Designing a nanobody against an ArpU family regulator

A phenylalanine two residues from the end of the target chain lends its aromatic ring to a site formed by both terminal loops and nearby helices. The target is an ArpU family phage transcriptional regulator from Aerococcus christensenii, or possibly one domain of it.

Target sequence: MLDLINEKQTIASVTAFLKEYATIKRLSGIIGKVTTDYSFLPSSVPSSSDGPMFRILERREKAQNQVKAIHEAFELLSEEGKELLRLKFTIEPKMTDENIAYRLGVSSASYYRLLKKYKIQFAEAYKGGELLVFKE

Starting nanobody: EVQLVESGGGLVQPGGSLRLSCAASGFTFSNYLMSWVRQAPGKGLEWVSYIPGYGTKNNYADSVKGRFTISRDNSKNTLYLQMNSLRAEDTASYYCARISVSRRTFDVWGQGTLVTVSS

This is the structural model for those sequences.
Amino acid sequence: MLDLINEKQTIASVTAFLKEYATIKRLSGIIGKVTTDYSFLPSSVPSSSDGPMFRILERREKAQNQVKAIHEAFELLSEEGKELLRLKFTIEPKMTDENIAYRLGVSSASYYRLLKKYKIQFAEAYKGGELLVFKE
Amino acid sequence: EVQLVESGGGLVQPGGSLRLSCAASGFTFSNYLMSWVRQAPGKGLEWVSYIPGYGTKNNYADSVKGRFTISRDNSKNTLYLQMNSLRAEDTASYYCARISVSRRTFDVWGQGTLVTVSS
């Protein structure tokens, strides 16, 4: 059996990252989709990489790429895994673990086992394993 | 069809260098952890190195640290292993493999390329 990762630390890495989903999503839409096309902006927009408008557009583009990568990683999981992680991390108001387990039709024990499994699968799927924590 | 094809093996003297390549096709290369695994004659498989999709945290077996460098070029769908300061004990068939962390296995293998280190 191939045992390359520290599972506890990998689960913690994913949990910390996905807890920020709401923030990342909001940053991805800070000016709205129309302004992600830089050709739409007035010609008087500063061209300097240090300009306030450039920094706002850069932050939004980075967040948009992160949202895209998160959803691409979800698509690599099973339908159960995608739905479990979506309910846990991406909806508001947040559901309790108990209510998620009920909605998925699984026992509490099964839910926590699945949650750990799918967090590890997400860590593998996100940007080719960027969230994985490897053993020394 | 998912494929991994290794190249660059050959005969080299101790202290020499070789660079192995692995061409990947049939899957989104940048989404996967990739690995080099070797098998010395008459011995079992030995993991050598792995690299995440964006190459940010490479890892190596103790036996090759400081001598081997794993890298990848996602625009060319190619994995590399630069082997320097080669020793007789590095003689092996070298395999390119795709990692499935969740399945705890190497789920796609190449056919291997032979490296012989001999004086």

Nobody has measured binding here, and every structure and outcome comes from a computer prediction. Residues are numbered sequentially along each chain, without an antibody numbering scheme. Each variant is built from and compared with the parent sequence, meaning the best design so far.

What does S30K do in CDR1, where the binder's serine only grazes target K127 and G128? The variant is neither a better nor a poorer predicted binder, and the parent sequence stays. The lysine merely brushes G128, so this position probably lies too far out to matter much.

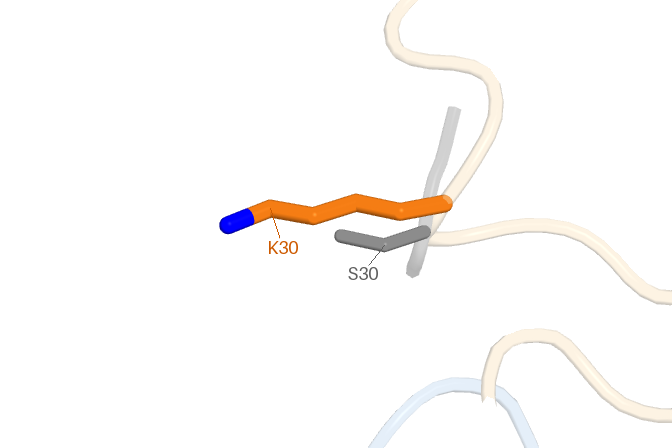
S30K is shown with no target residue near enough to draw; in close-ups the old side chain is gray, the new one orange and target residues blue. The close-ups each come from a single predicted structure, whose polar contacts are dashed; the discussion ignores those that don't recur across predictions.

How does R104K/F106Y fare in CDR3? Binder R104 rests against target M1 and L2, shares a backbone hydrogen bond with L2 and forms a salt bridge with E7, while binder F106 lies against L2. The pair gives a better predicted binder and becomes the parent sequence. Lysine keeps the positive charge and tyrosine the ring, but the contacts are unchanged and do not explain the gain. Neither mutation can be credited alone.

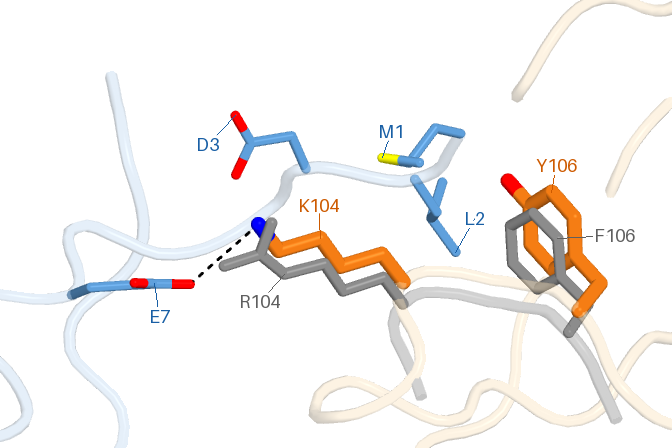
R104K/F106Y is shown with target M1, L2, D3 and E7.

What follows from G53N, at a CDR2 glycine whose backbone hydrogen-bonds to the backbone of target G128? The result is a far poorer predicted binder, and it is set aside. The model cannot place it reliably on the target. Two backbones this close may leave no room for a side chain.

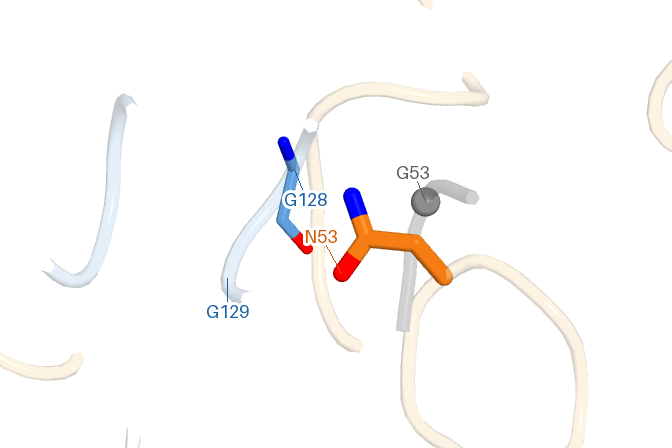
G53N is shown with target G128 and G129.

What is the effect of K104N, given that the binder's lysine contacts target M1 and L2 and pairs with E7? This variant is a much poorer predicted binder, with no dependable docked structure. Asparagine is short and neutral, so it presumably loses both the salt bridge and the long carbon chain that lies along the target's N-terminus.

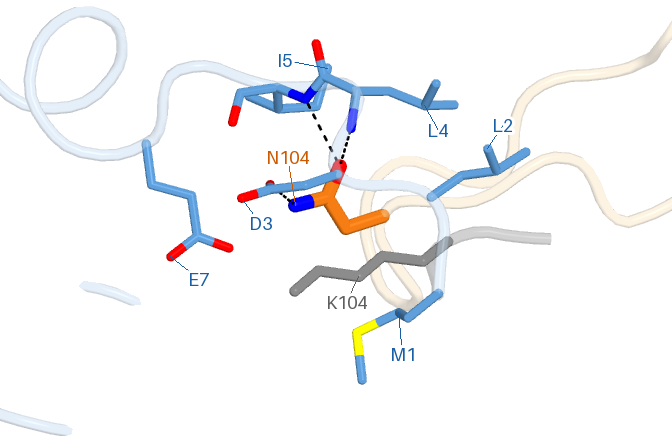
K104N is shown with target residues M1 through I5 and E7.

What happens with V101S/T105D? Binder V101 nestles among target I5, E124 and L132 and makes a backbone hydrogen bond to E124, whereas binder T105 hardly reaches L2. Together the mutations make a far poorer predicted binder, whose position on the target is uncertain. Losing valine's nonpolar contacts is a plausible cause, though the added negative charge could also contribute.

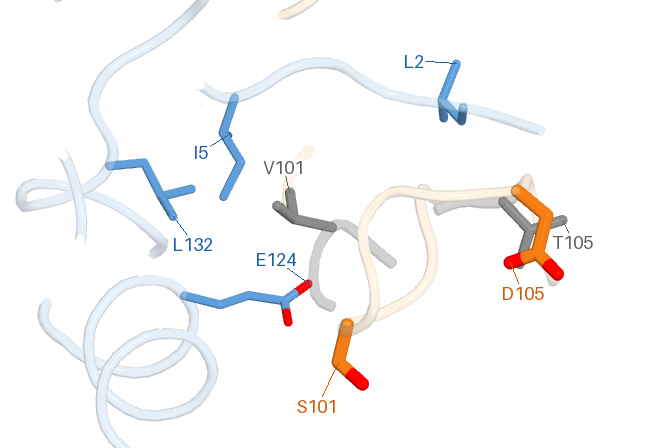
V101S/T105D is laid onto the parent's pose, with target L2, I5, E124 and L132.

How does the design respond to Y50F, where the CDR2 tyrosine sits against target L4 and F134? It is a far better predicted binder, and F50 joins the parent sequence. Phenylalanine touches the same two residues and lacks only the hydroxyl. That polar group was probably costly to bury beside a leucine and an aromatic ring.

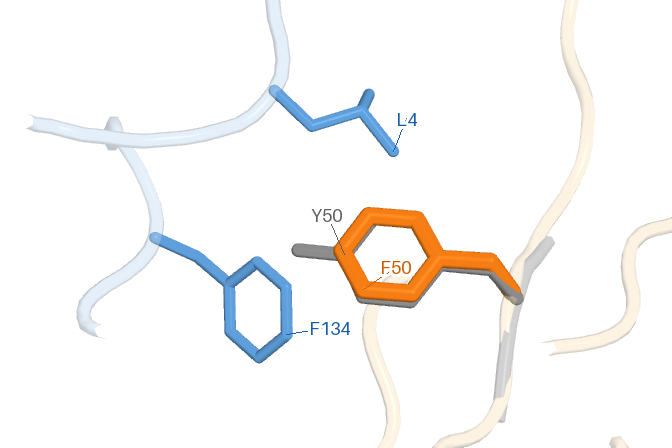
Y50F is shown with target L4 and F134.

What comes of I99F, at a CDR3 isoleucine that contacts target L2 and L4? A much poorer predicted binder results, and I99 is kept. The nanobody shifts, bringing F99 against target M1 and E124. Binder N31 gains hydrogen bonds to target E72 and G128, and binder F50 reaches M1, but binder L33 loses L132 and F134, and binder P52 also loses F134. The ring seems too bulky for the original fit, and the new contacts apparently cannot compensate.

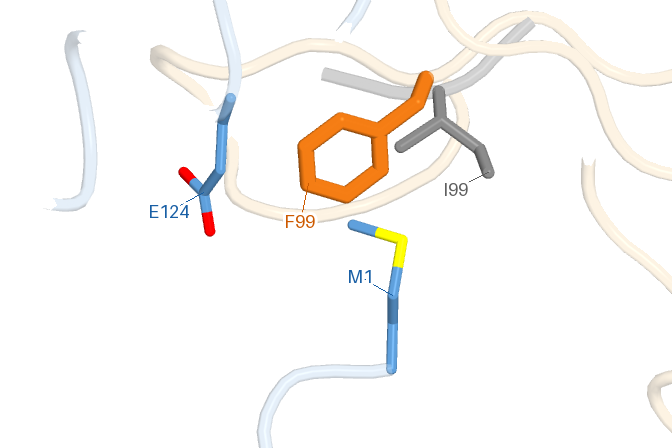
I99F is shown with target M1 and E124, the old binder laid onto the new pose.

What does S102L change, when the binder's serine hydrogen-bonds to target E124 through both backbone and side chain? The variant is a poorer predicted binder and is not retained. Leucine keeps the backbone bond and adds contact with target Q121, but it has no hydroxyl to offer the glutamate. That lost bond likely outweighs the extra packing.

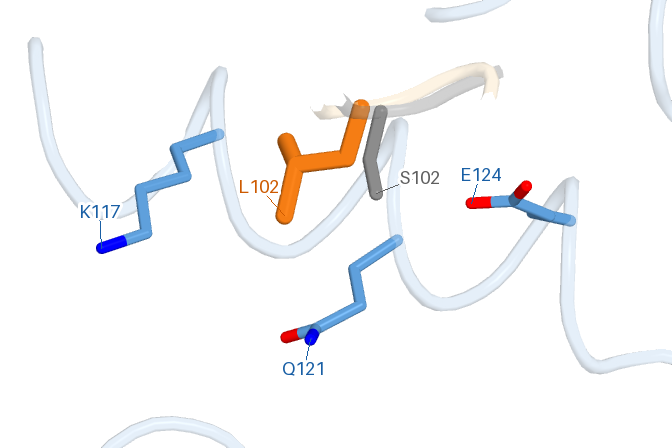
S102L is shown with target K117, Q121 and E124.

How does L33Y turn out, at a CDR1 leucine lying against target L132 and F134? It yields a far poorer predicted binder, for which the model settles on no convincing arrangement. Tyrosine is larger and carries a polar tip, and either feature could disturb a close fit against two hydrophobic residues.

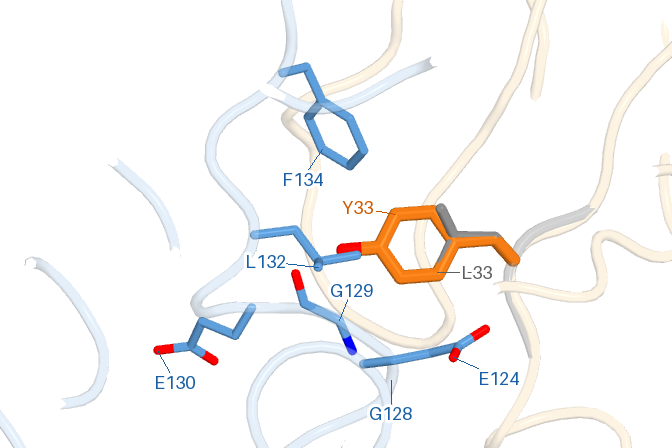
L33Y is laid onto the parent's pose, with target E124, G128, G129, E130, L132 and F134.

What about V101R, which replaces the binder's valine beside target I5, E124 and L132? This is a much poorer predicted binder, and its placement is unreliable. Although arginine could in principle pair with E124, the space between I5 and L132 appears to call for something compact and nonpolar.

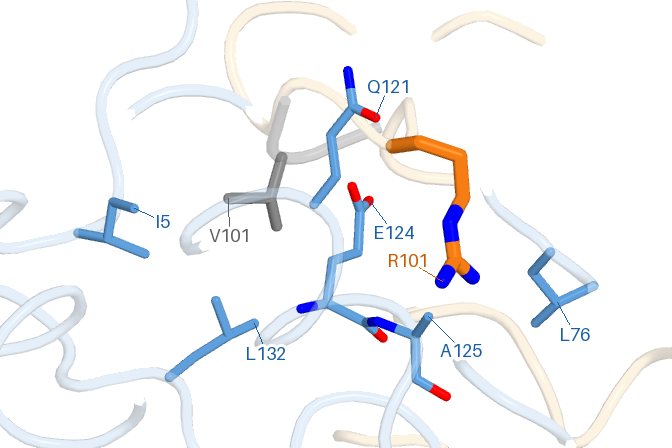
V101R is laid onto the parent's pose, with target I5, L76, Q121, E124, A125 and L132.

And V101K, which puts lysine in place of that valine among the same three target residues? It too is a far poorer predicted binder with no trustworthy docking, so V101 stays. Serine, arginine and lysine all bring polarity to this spot, which suggests that hydrophobic fit matters more than the neighbouring negative charge.

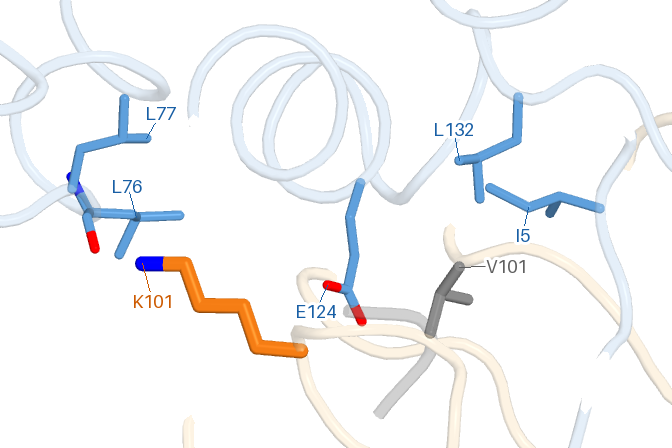
V101K is laid onto the parent's pose, with target I5, L76, L77, E124 and L132.

Where does Y54V lead, given that the CDR2 tyrosine lies across target K127 and G128? It leads to a poorer predicted binder, and the tyrosine remains. Valine still touches K127 but no longer reaches G128. A broad ring probably covers this stretch of loop more fully than a small branched side chain can.

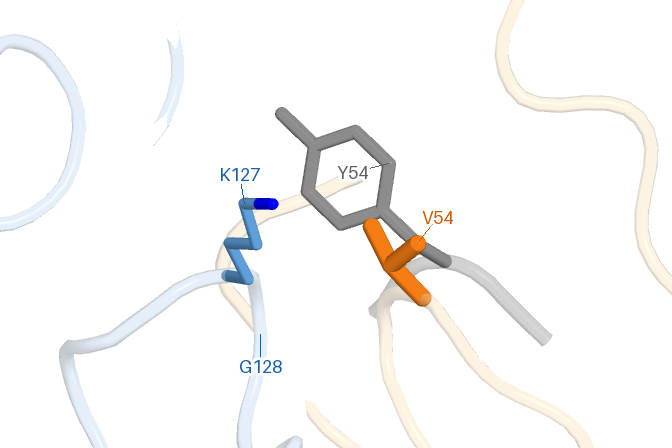
Y54V is shown with target K127 and G128.

What does S102T/Y106K do, with binder S102 bonded twice to target E124 and binder Y106 resting on L2? The combination is a much poorer predicted binder and is dropped. Threonine keeps both bonds and packs against target I120, Q121 and E124, while the lysine finds no lasting partner. The nanobody moves: its N31 and L33 gain backbone bonds to target G128, and its P52 trades F134 for G129. Binder L33 also loses L132, and binder I99 loses L2. Either the missing ring or threonine's extra methyl could be responsible.

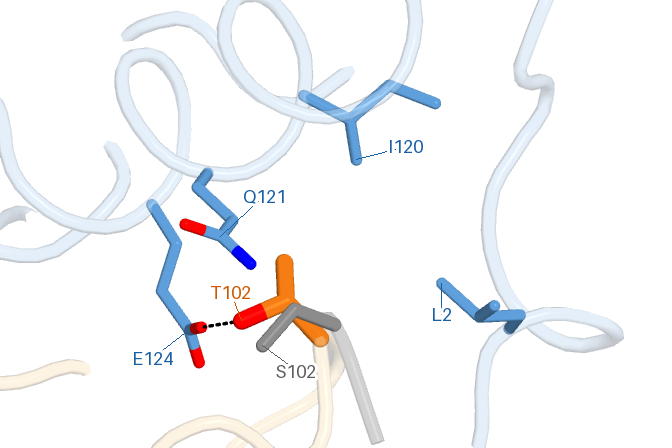
S102T is shown with target L2, I120, Q121 and E124.

How does N31H/S102A compare? Binder N31 only skims target L76, E124 and G128, and binder S102 holds its two hydrogen bonds to E124. The variant is a poorer predicted binder, leaving the parent sequence unchanged. Histidine settles against L76, while alanine retains only the backbone bond to E124. The missing hydroxyl is a likely cause, as with S102L, though the histidine's share cannot be separated.

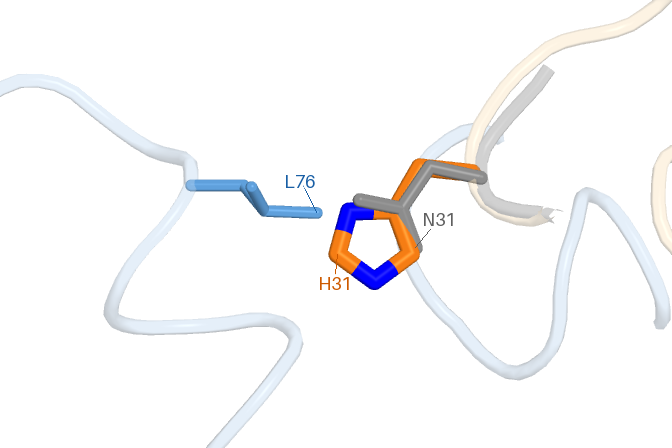
N31H is shown with target L76.

What is the result of G53A, which adds a methyl group to the binder glycine bonded to target G128? The outcome is a far poorer predicted binder. Alanine touches G128, but the backbone hydrogen bond is gone, and a new contact between binder Y54 and target E130 does not make up for it. Taken with G53N, this suggests that the position needs glycine's small size or backbone flexibility.

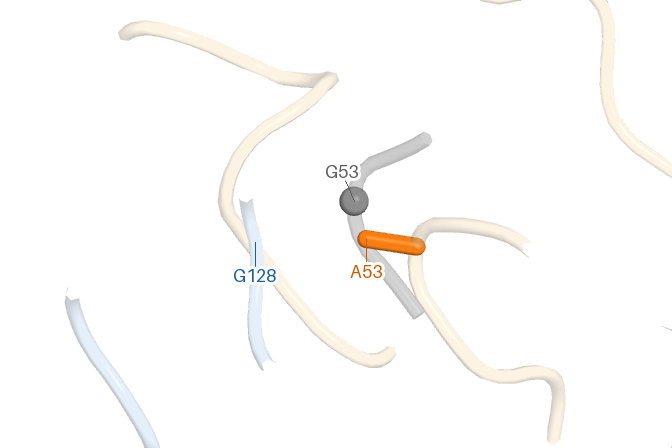
G53A is shown with target G128.

What happens with K104D, where the binder's lysine lies along target M1 and L2 and pairs with E7? The variant is a much poorer predicted binder, and K104 stays. Aspartate still touches L2 and hydrogen-bonds to the backbone of target D3, but the M1 contact, the backbone bond to L2 and the salt bridge all disappear. A short acid probably suits this acidic neighbourhood badly.

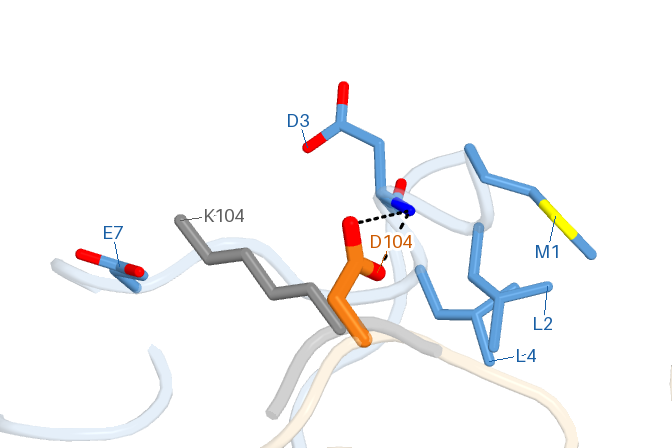
K104D is shown with target M1, L2, D3, L4 and E7.

What does P52I bring, at a CDR2 proline that contacts target F134? It gives a better predicted binder and is carried forward. Isoleucine keeps F134 and also reaches target E130, while binder K57 gains a hydrogen bond to the E130 backbone. Greater side-chain reach, perhaps helped by a less constrained backbone, may let CDR2 sit closer to this loop.

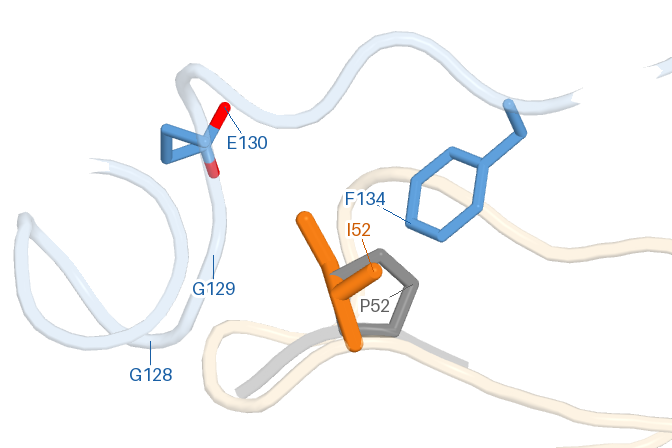
P52I is shown with target G128, G129, E130 and F134.

The best design overall carries Y50F/P52I/R104K/F106Y. It is a far better predicted binder than the starting nanobody, and its interface is modelled with confidence.

Final nanobody: EVQLVESGGGLVQPGGSLRLSCAASGFTFSNYLMSWVRQAPGKGLEWVSFIIGYGTKNNYADSVKGRFTISRDNSKNTLYLQMNSLRAEDTASYYCARISVSRKTYDVWGQGTLVTVSS

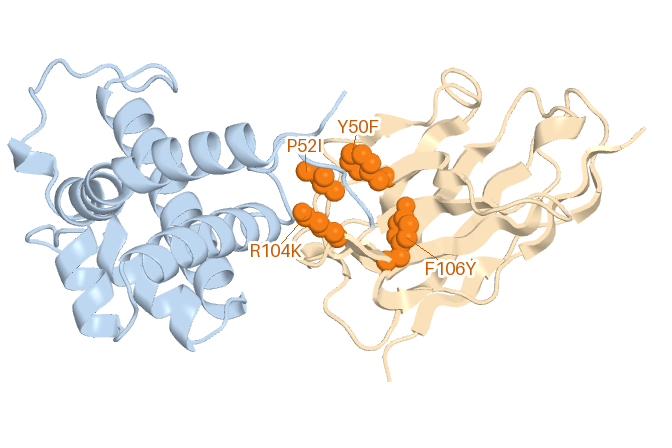
The final complex is shown with the target in pale blue, the binder in pale orange and the side chains that differ from the start as orange spheres.

The predictions favor a binder that covers the target's hydrophobic L2, L4, I5, L132 and F134 with closely fitting nonpolar side chains. On the binder, that means leucine at 33, phenylalanine at 50, isoleucine at 52 and 99, and valine at 101. Aromatic rings at binder positions 54 and 106 cover the target's K127 and G128, and its L2, respectively.

Around this core, the predictions favor specific polar partners: glycine at binder position 53 for the backbone bond to target G128, serine at 102 for target E124, and a long, positive side chain at 104 for target E7. Binder T56 and K57 add hydrogen bonds to target E130, though neither position was varied. The changes to avoid are bulky rings at binder positions 33 and 99, a hydroxyl on the ring at 50, a side chain at 53, polar or charged residues at 101, loss of the hydroxyl at 102, and short neutral or acidic residues at 104.